Changing a minibinder against the transcriptional regulator GcvA

The target is GcvA, a transcriptional regulator from Alphaproteobacteria, and the binder is a 71-residue miniprotein. All complexes described here are computer models, and every binding outcome is a prediction drawn from them, not a measurement.

Target sequence: MRPHLPPLNALKAFEAAARHESFTRAAEELCVTQRAVSHQVKALESELAVKLFNRERQRLIITEAGRDYLAVIRDALDRIAVGTERLLQRQSAGVLTVSTSPDFAAKWLVHRLGHFAEAHSGIDLRVSATMHHVDFAREEVDLAVRHGDGNWPGLEAIRLSSERLFAVCSPKLLSGRHRIRAVGDILKFPLIHLDNRSDWANWLRGVGIDDADVTHGPVLNRASMVIDAAINGQGIALARTTLAAWDLINGRLALAFSESTPLSKTYWIVCPKASAAQPKIVTFRDWLLDEASGDLRQLKSVVGTSKTKPW

Starting design: SDTEIIVWVSPSGRVFTVEIEDDDGRLRVQLGSAEDVAAVLAGNLTADEAVARLRADEKRFLPELRREAAN

Predicted structure:
Amino acid sequence: MRPHLPPLNALKAFEAAARHESFTRAAEELCVTQRAVSHQVKALESELAVKLFNRERQRLIITEAGRDYLAVIRDALDRIAVGTERLLQRQSAGVLTVSTSPDFAAKWLVHRLGHFAEAHSGIDLRVSATMHHVDFAREEVDLAVRHGDGNWPGLEAIRLSSERLFAVCSPKLLSGRHRIRAVGDILKFPLIHLDNRSDWANWLRGVGIDDADVTHGPVLNRASMVIDAAINGQGIALARTTLAAWDLINGRLALAFSESTPLSKTYWIVCPKASAAQPKIVTFRDWLLDEASGDLRQLKSVVGTSKTKPW
Amino acid sequence: SDTEIIVWVSPSGRVFTVEIEDDDGRLRVQLGSAEDVAAVLAGNLTADEAVARLRADEKRFLPELRREAAN
Repeated sequence: MRPHLPPLNALKAFEAAARHESFTRAAEELCVTQRAVSHQVKALESELAVKLFNRERQRLIITEAGRDYLAVIRDALDRIAVGTERLLQRQSAGVLTVSTSPDFAAKWLVHRLGHFAEAHSGIDLRVSATMHHVDFAREEVDLAVRHGDGNWPGLEAIRLSSERLFAVCSPKLLSGRHRIRAVGDILKFPLIHLDNRSDWANWLRGVGIDDADVTHGPVLNRASMVIDAAINGQGIALARTTLAAWDLINGRLALAFSESTPLSKTYWIVCPKASAAQPKIVTFRDWLLDEASGDLRQLKSVVGTSKTKPW
Repeated sequence: SDTEIIVWVSPSGRVFTVEIEDDDGRLRVQLGSAEDVAAVLAGNLTADEAVARLRADEKRFLPELRREAAN
């Protein structure tokens, strides 16, 4: 047996009245009378044996109990609204919602959206940029691009690319007298860190420098900020192949040194197995793979005759 | 708090719409360049600055913006 719930119309009346701080304005929104809203809220309060509002001098003031309950009810109503929209979008063949990190969106995907729109005008592509991995059961998302190891139970995951970690900087930093001929020369420049200083220490150790002083240089908390700081000439950064590709290809970044280190995690195209064969998903997935493959070809031209395989 | 940013582009590929929702509310802006969208996503451009750039570019993109609004 499902637990008893208050009437939905009473919960809607409560939420609208709280948001507007007015029974009259809530009634206008809900297309009912003010008396109906007032009655539904009073009935709700009576059923719960709790006052949700105080009514003072023609003002509607939410109680502390009302504020606490409002948070729960607002979340529940929002979740129902998202599920309803998802149900209706299943009938729309042209809308594709893709979830990804803000870093991937900013450094890789956004710059390519115009070409996708021209080539695939029948698909209305929506990119949701968020820091969390999407829950396909709770959120209105068809497909995601995730950074990880590819192990998500119940999901189809296709590798977008191989990842390596490169030392990158503005080409302007390398001009003139400030050349990098050996990996140790990197330490003559400010180091730009992501989240912590251990990644630089580990990278330098991986290329033969065990005792590097990595206590200097800014620590930033977004991979896109680290890359942008490097583009602006603030120092040398470690960058993942995928996030640096656009700027390397377009000449805003250069490799500070030819060596790179492998990464176990990369970007994956992820979706529910049940929907993986939908034409809009196949079209976008194949487009992502084609773009990534094209990056690989162009990066080989930009990198030249590196001793290590950058990909 | 969770900030939700949704991005889409016009059929011409030239006008981007960015919708930002956080604890302070919901804002929708239209931008004429992928670079400005990337700056918003990276946190290098505030919503108010994005609106100011849209107003500066409005004349250049006005015909497309009118078509998008009608659809």

The starting design sits with its first strand alongside a strand of the target. Binder I5 and V7 form backbone hydrogen bonds with target A129 and V127, while binder I6 and W8 rest on target S128 and R126. Binder V9 and, from the second strand, F16 lean on target L113.

The binder's first helix covers a nonpolar patch, with A34 and V37 on target V110, A38 on target A106, and L41 against target A105, A106 and V110. The L41 backbone also hydrogen-bonds to target R222, and binder N44, in the following loop, to target D228. Each mutant is built on the best design so far, the incumbent, and compared with it.

The first mutant pairs V37D with L41I in the first helix, where the valine touches target V110 and the leucine spans target A105, A106 and V110. Following these changes, the binder is predicted to bind far more weakly. No reliable pose emerges, so the new contacts are unknown. Burying aspartate against a nonpolar surface is probably costly, and isoleucine, branched close to the backbone, may fit less well than leucine, but the two effects cannot be separated.

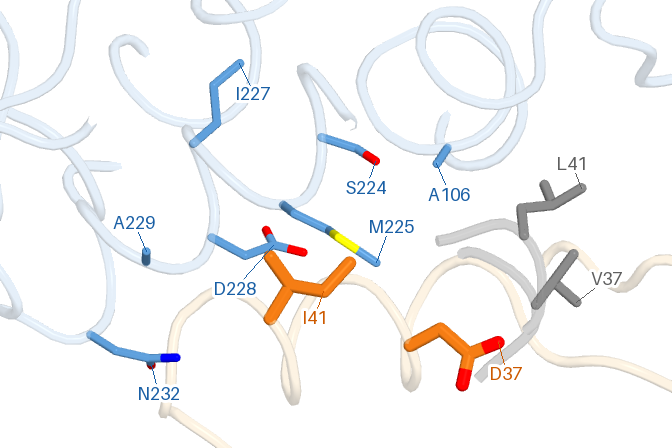
L41I and V37D laid onto the earlier pose near target A106, S224, M225 and D228, with old side chains gray, new ones orange and target residues blue. These views use one predicted model apiece and draw its polar contacts as dashes; the text follows the consensus of the predictions, so the two can differ.

A38E and L41H alter the same helix, replacing the alanine that lies on target A106 and the leucine beside it. The binder bearing them is expected to stick far worse than the incumbent. The model cannot place it with confidence. Both changes bring polar groups to a nonpolar patch, and glutamate needs much more room than alanine, so either could be responsible.

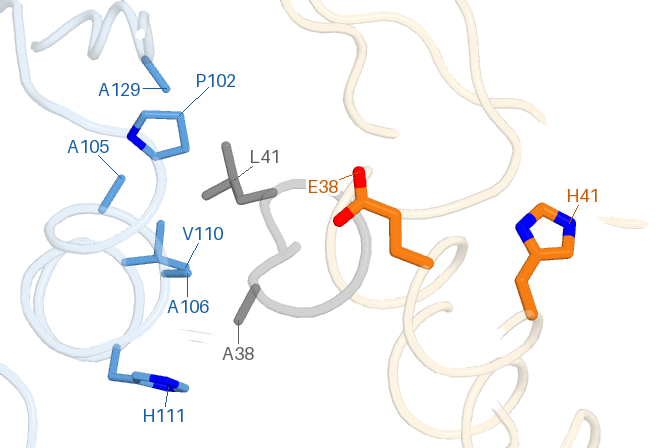
L41H and A38E laid onto the earlier pose near target P102, A105, A106 and V110.

I5M changes a first-strand residue whose backbone pairs with target A129. In this model, it appears to leave the binder about equally good at binding. Methionine keeps the hydrogen bond, which uses only main-chain atoms, and seems an adequate nonpolar stand-in. The starting design remains the incumbent.

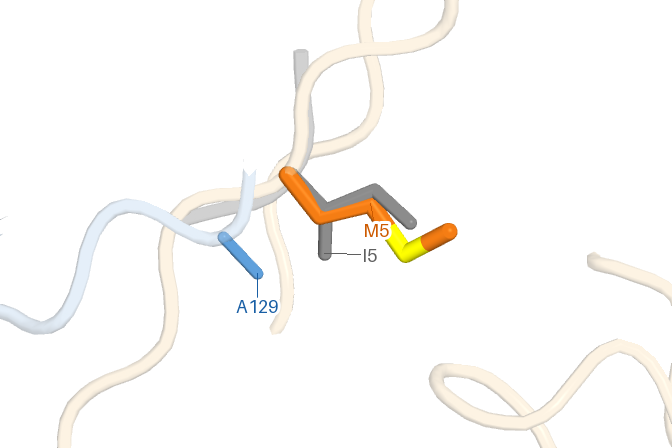
I5M beside target A129.

G43S adds a side chain in the loop after the first helix, where glycine has no stable contact with the target. Predicted engagement of the target intensifies greatly. The pose shifts, and S43 makes a backbone hydrogen bond to target R222. Binder I6 now touches target R126 and binder W8 reaches target R86 and V95, while binder N44 lets go of target D228. Serine is less flexible than glycine and may steady the loop in a shape that seats the whole binder better. G43S is carried forward in the new incumbent.

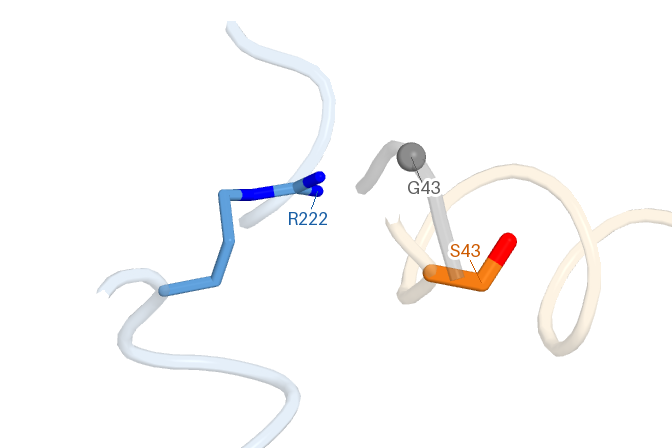
G43S and target R222, with the old binder laid onto the new pose.

Next come I5T and A42S. The isoleucine pairs with target A129, and the loop alanine grazes target A106, R222, S224, M225 and D228. Following the two changes, predicted binding is far weaker. There is no trustworthy pose to inspect. Each puts a hydroxyl at a nonpolar position, and a hydroxyl that sheds water without finding a partner is unfavorable, though which site suffers is unclear.

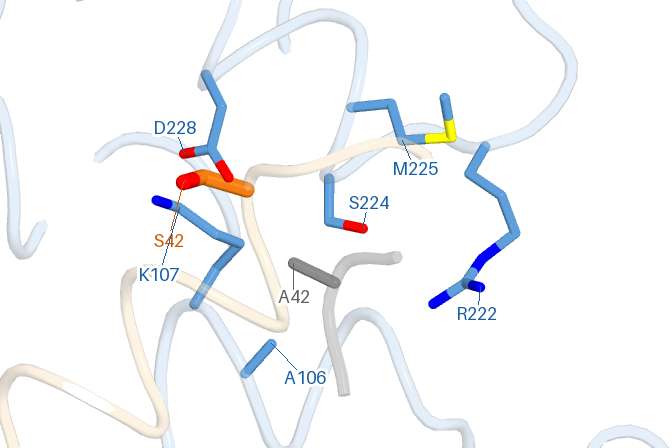
A42S laid onto the earlier pose among target A106, R222, S224, M225 and D228.

V7I and S12D change the strand valine paired with target V127 and a loop serine that brushes target E118. The binder bearing both is predicted to stick worse than the incumbent. I7 keeps the backbone bond and adds packing against V127, D12 stays in faint contact with E118, and binder W8 loses target R86. Repulsion between D12 and E118 is a plausible cause, but this mutant does not isolate it.

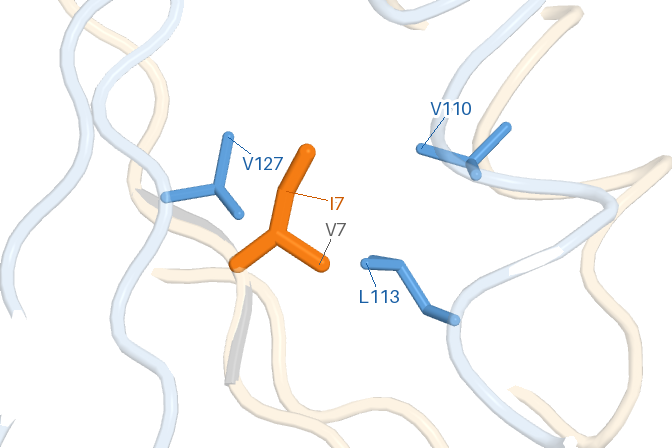
V7I with target V110, L113 and V127.

N44D puts a charge on a loop residue that, in the incumbent, hydrogen-bonds to target N221. In the model, this leaves binding roughly where it was. D44 rests against target M225 instead, so the N221 bond looks replaceable. The incumbent stays.

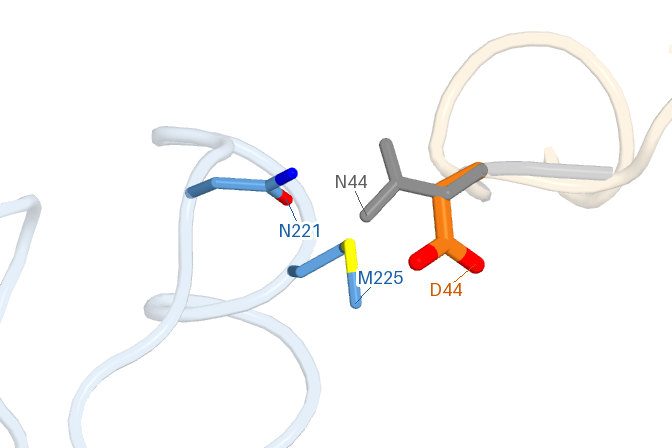
N44D with target N221 and M225, the old binder laid onto the new pose.

F16L removes the second-strand aromatic ring that lies on target V110 and L113. Computed engagement persists essentially unchanged. Leucine reaches both residues, which suggests that nonpolar bulk is enough here. Binder W8 loses target R86 and V95, and binder V37 loses target V110, without evident cost. The incumbent keeps F16.

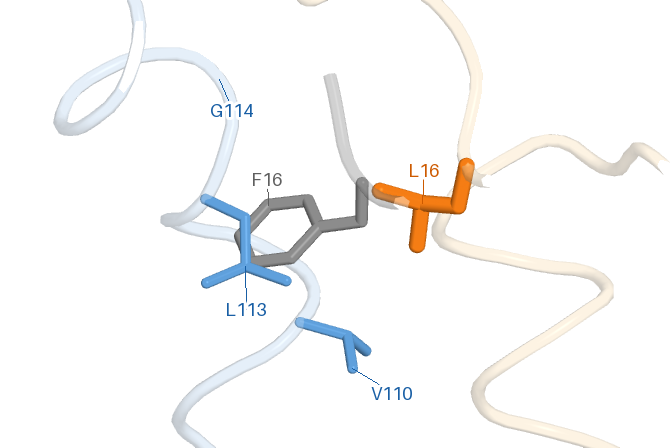
F16L against target V110, L113 and G114.

R55W and R66T replace two arginines in the second helix, neither in lasting contact with the target. Following these changes, the binder is predicted to bind far more weakly. The new residues make no stable contact either, yet the pose shifts, parting binder I6 from target R126 and binder W8 from target R86 and V95. Direct contacts do not explain this; an effect on the binder's fold or overall charge is possible.

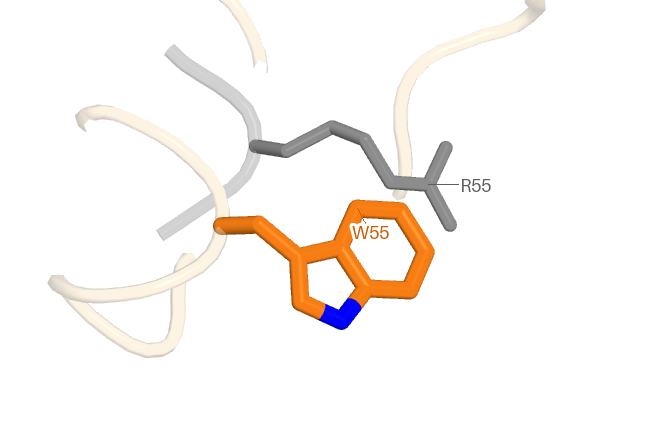
R55W with the old binder laid onto the new pose and no target residue close enough to draw.

G13V sits in the loop after the first strand, where glycine lightly touches target G114 and A117. The binder bearing it is expected to stick far worse than the incumbent. V13 finds no steady contact, and the pose moves. Binder P11 gains target S121, but binder V9 loses target A117 and binder W8 loses target R86. Glycine can adopt backbone angles that valine cannot, and this turn may depend on them.

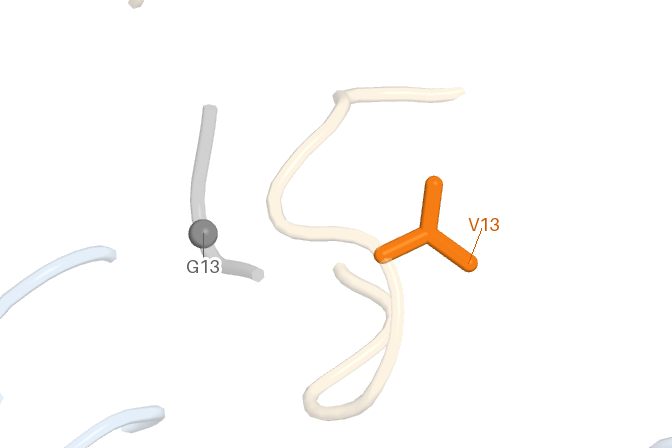
G13V with the old binder laid onto the new pose and no target residue near enough to show.

V7I is now combined with W8R. The valine pairs with target V127, and the tryptophan lies against target R86, V95 and R126. In this model, the pair appears to leave the binder better at binding. I7 retains the backbone bond. R8 packs against target E85 and R126 and forms salt bridges with target E85 and D124. Binder L41 gains target P102, while binder I6 loses target R126. The two acids plausibly outweigh the like charge of R126, but neither change is tested alone, so the gain belongs to the pair. Both join G43S in the incumbent.

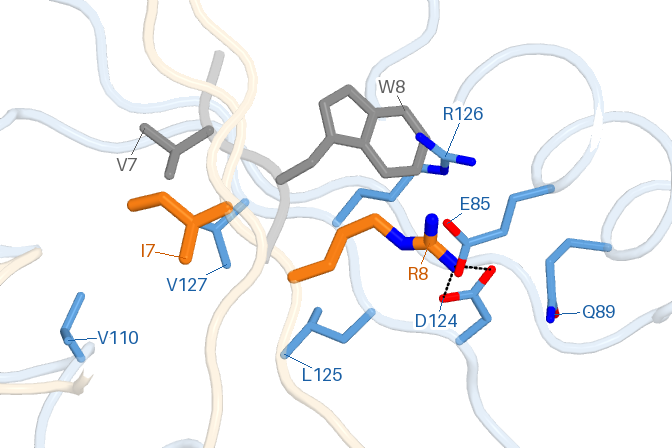
W8R and V7I with target E85, D124, R126 and V127.

R28H changes a third-strand arginine that only skims target D75. Predicted engagement holds about steady. Histidine has no persistent target contact, and binder I6 regains target R126. The glancing approach to D75 apparently contributes little, and the change is not kept.

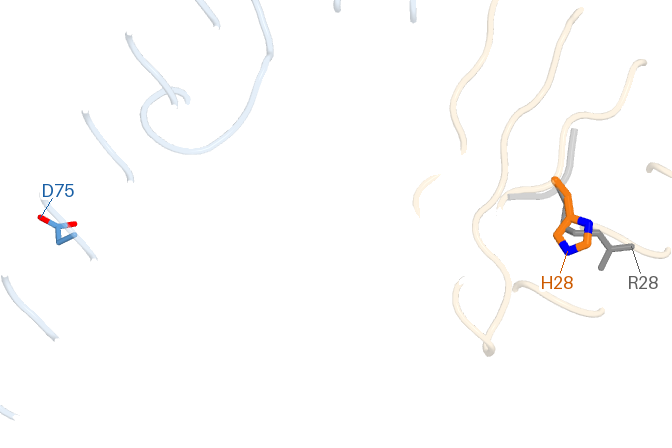
R28H near target D75.

I5V shortens the residue paired with target A129 by one carbon. Following it, the binder is predicted to bind more weakly. The backbone bond survives, but binder R8 loses its salt bridge to target E85, and binder E19 loses both its packing on target V82 and its salt bridge to target R86. Since methionine is tolerated and the threonine-containing mutant fares badly, position 5 may need a fairly large nonpolar side chain to keep the sheet seated.

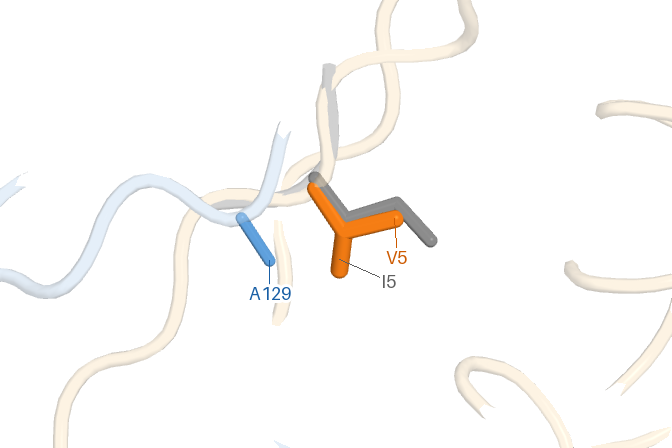
I5V beside target A129.

T3S trims a residue near the N-terminus that has marginal contact with target A129. The binder bearing it is expected to stick about as well as the incumbent. Serine just brushes target A129 and T130, so the lost methyl group seems unimportant. The incumbent is unchanged.

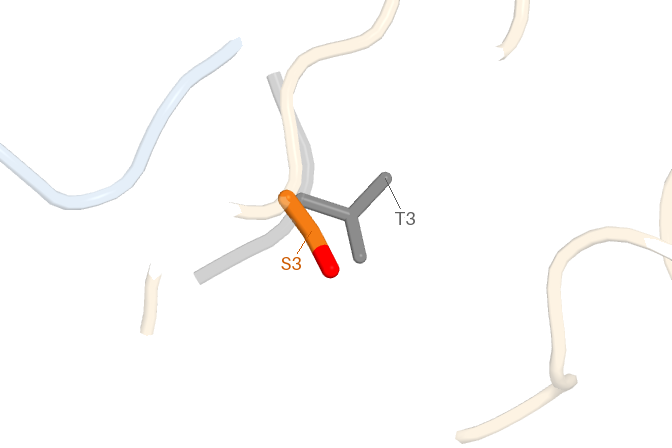
T3S, with no target residue close enough to draw.

The best design overall carries V7I, W8R and G43S. It is predicted to bind far better than the starting design, with a confidently modelled interface.

Final design: SDTEIIIRVSPSGRVFTVEIEDDDGRLRVQLGSAEDVAAVLASNLTADEAVARLRADEKRFLPELRREAAN

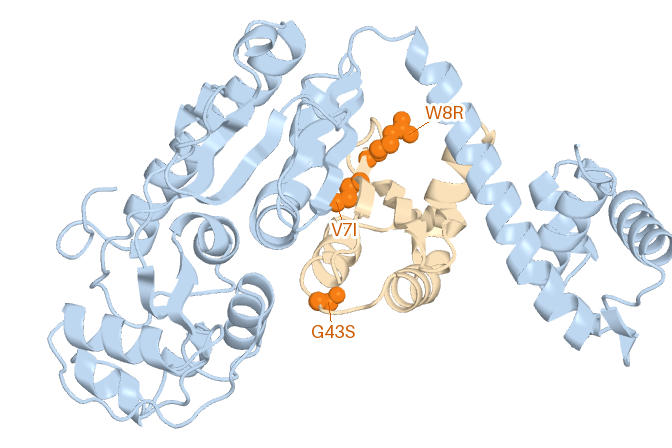
The final complex, with the target pale blue, the binder pale orange and the side chains that differ from the start as orange spheres.

Against GcvA, the predictions favor a binder strand paired through positions 5 and 7 with target A129 and V127. Position 5 does best with isoleucine or methionine. Isoleucine at 7 together with arginine at 8 is favored, the arginine bridging target E85 and D124. In the final model, binder E19 adds a salt bridge to target R86, while binder L27 and V29 lie on target V82, although these positions are never varied.

The predictions also favor nonpolar cover for target A105, A106, V110 and L113, supplied by binder V9, phenylalanine or leucine at 16, V37, a small A38 and L41. In the loops they prefer serine to glycine at binder position 43, whose backbone bonds to target R222, and glycine to valine at 13. Binder positions 3, 28 and 44 accept the changes tried.

The models argue against shortening binder position 5 to valine. More tentatively, because the evidence comes from paired changes, they discourage polar or charged groups at binder positions 5, 37, 38, 41 and 42, an acid at 12 near target E118, and replacing binder R55 and R66 together.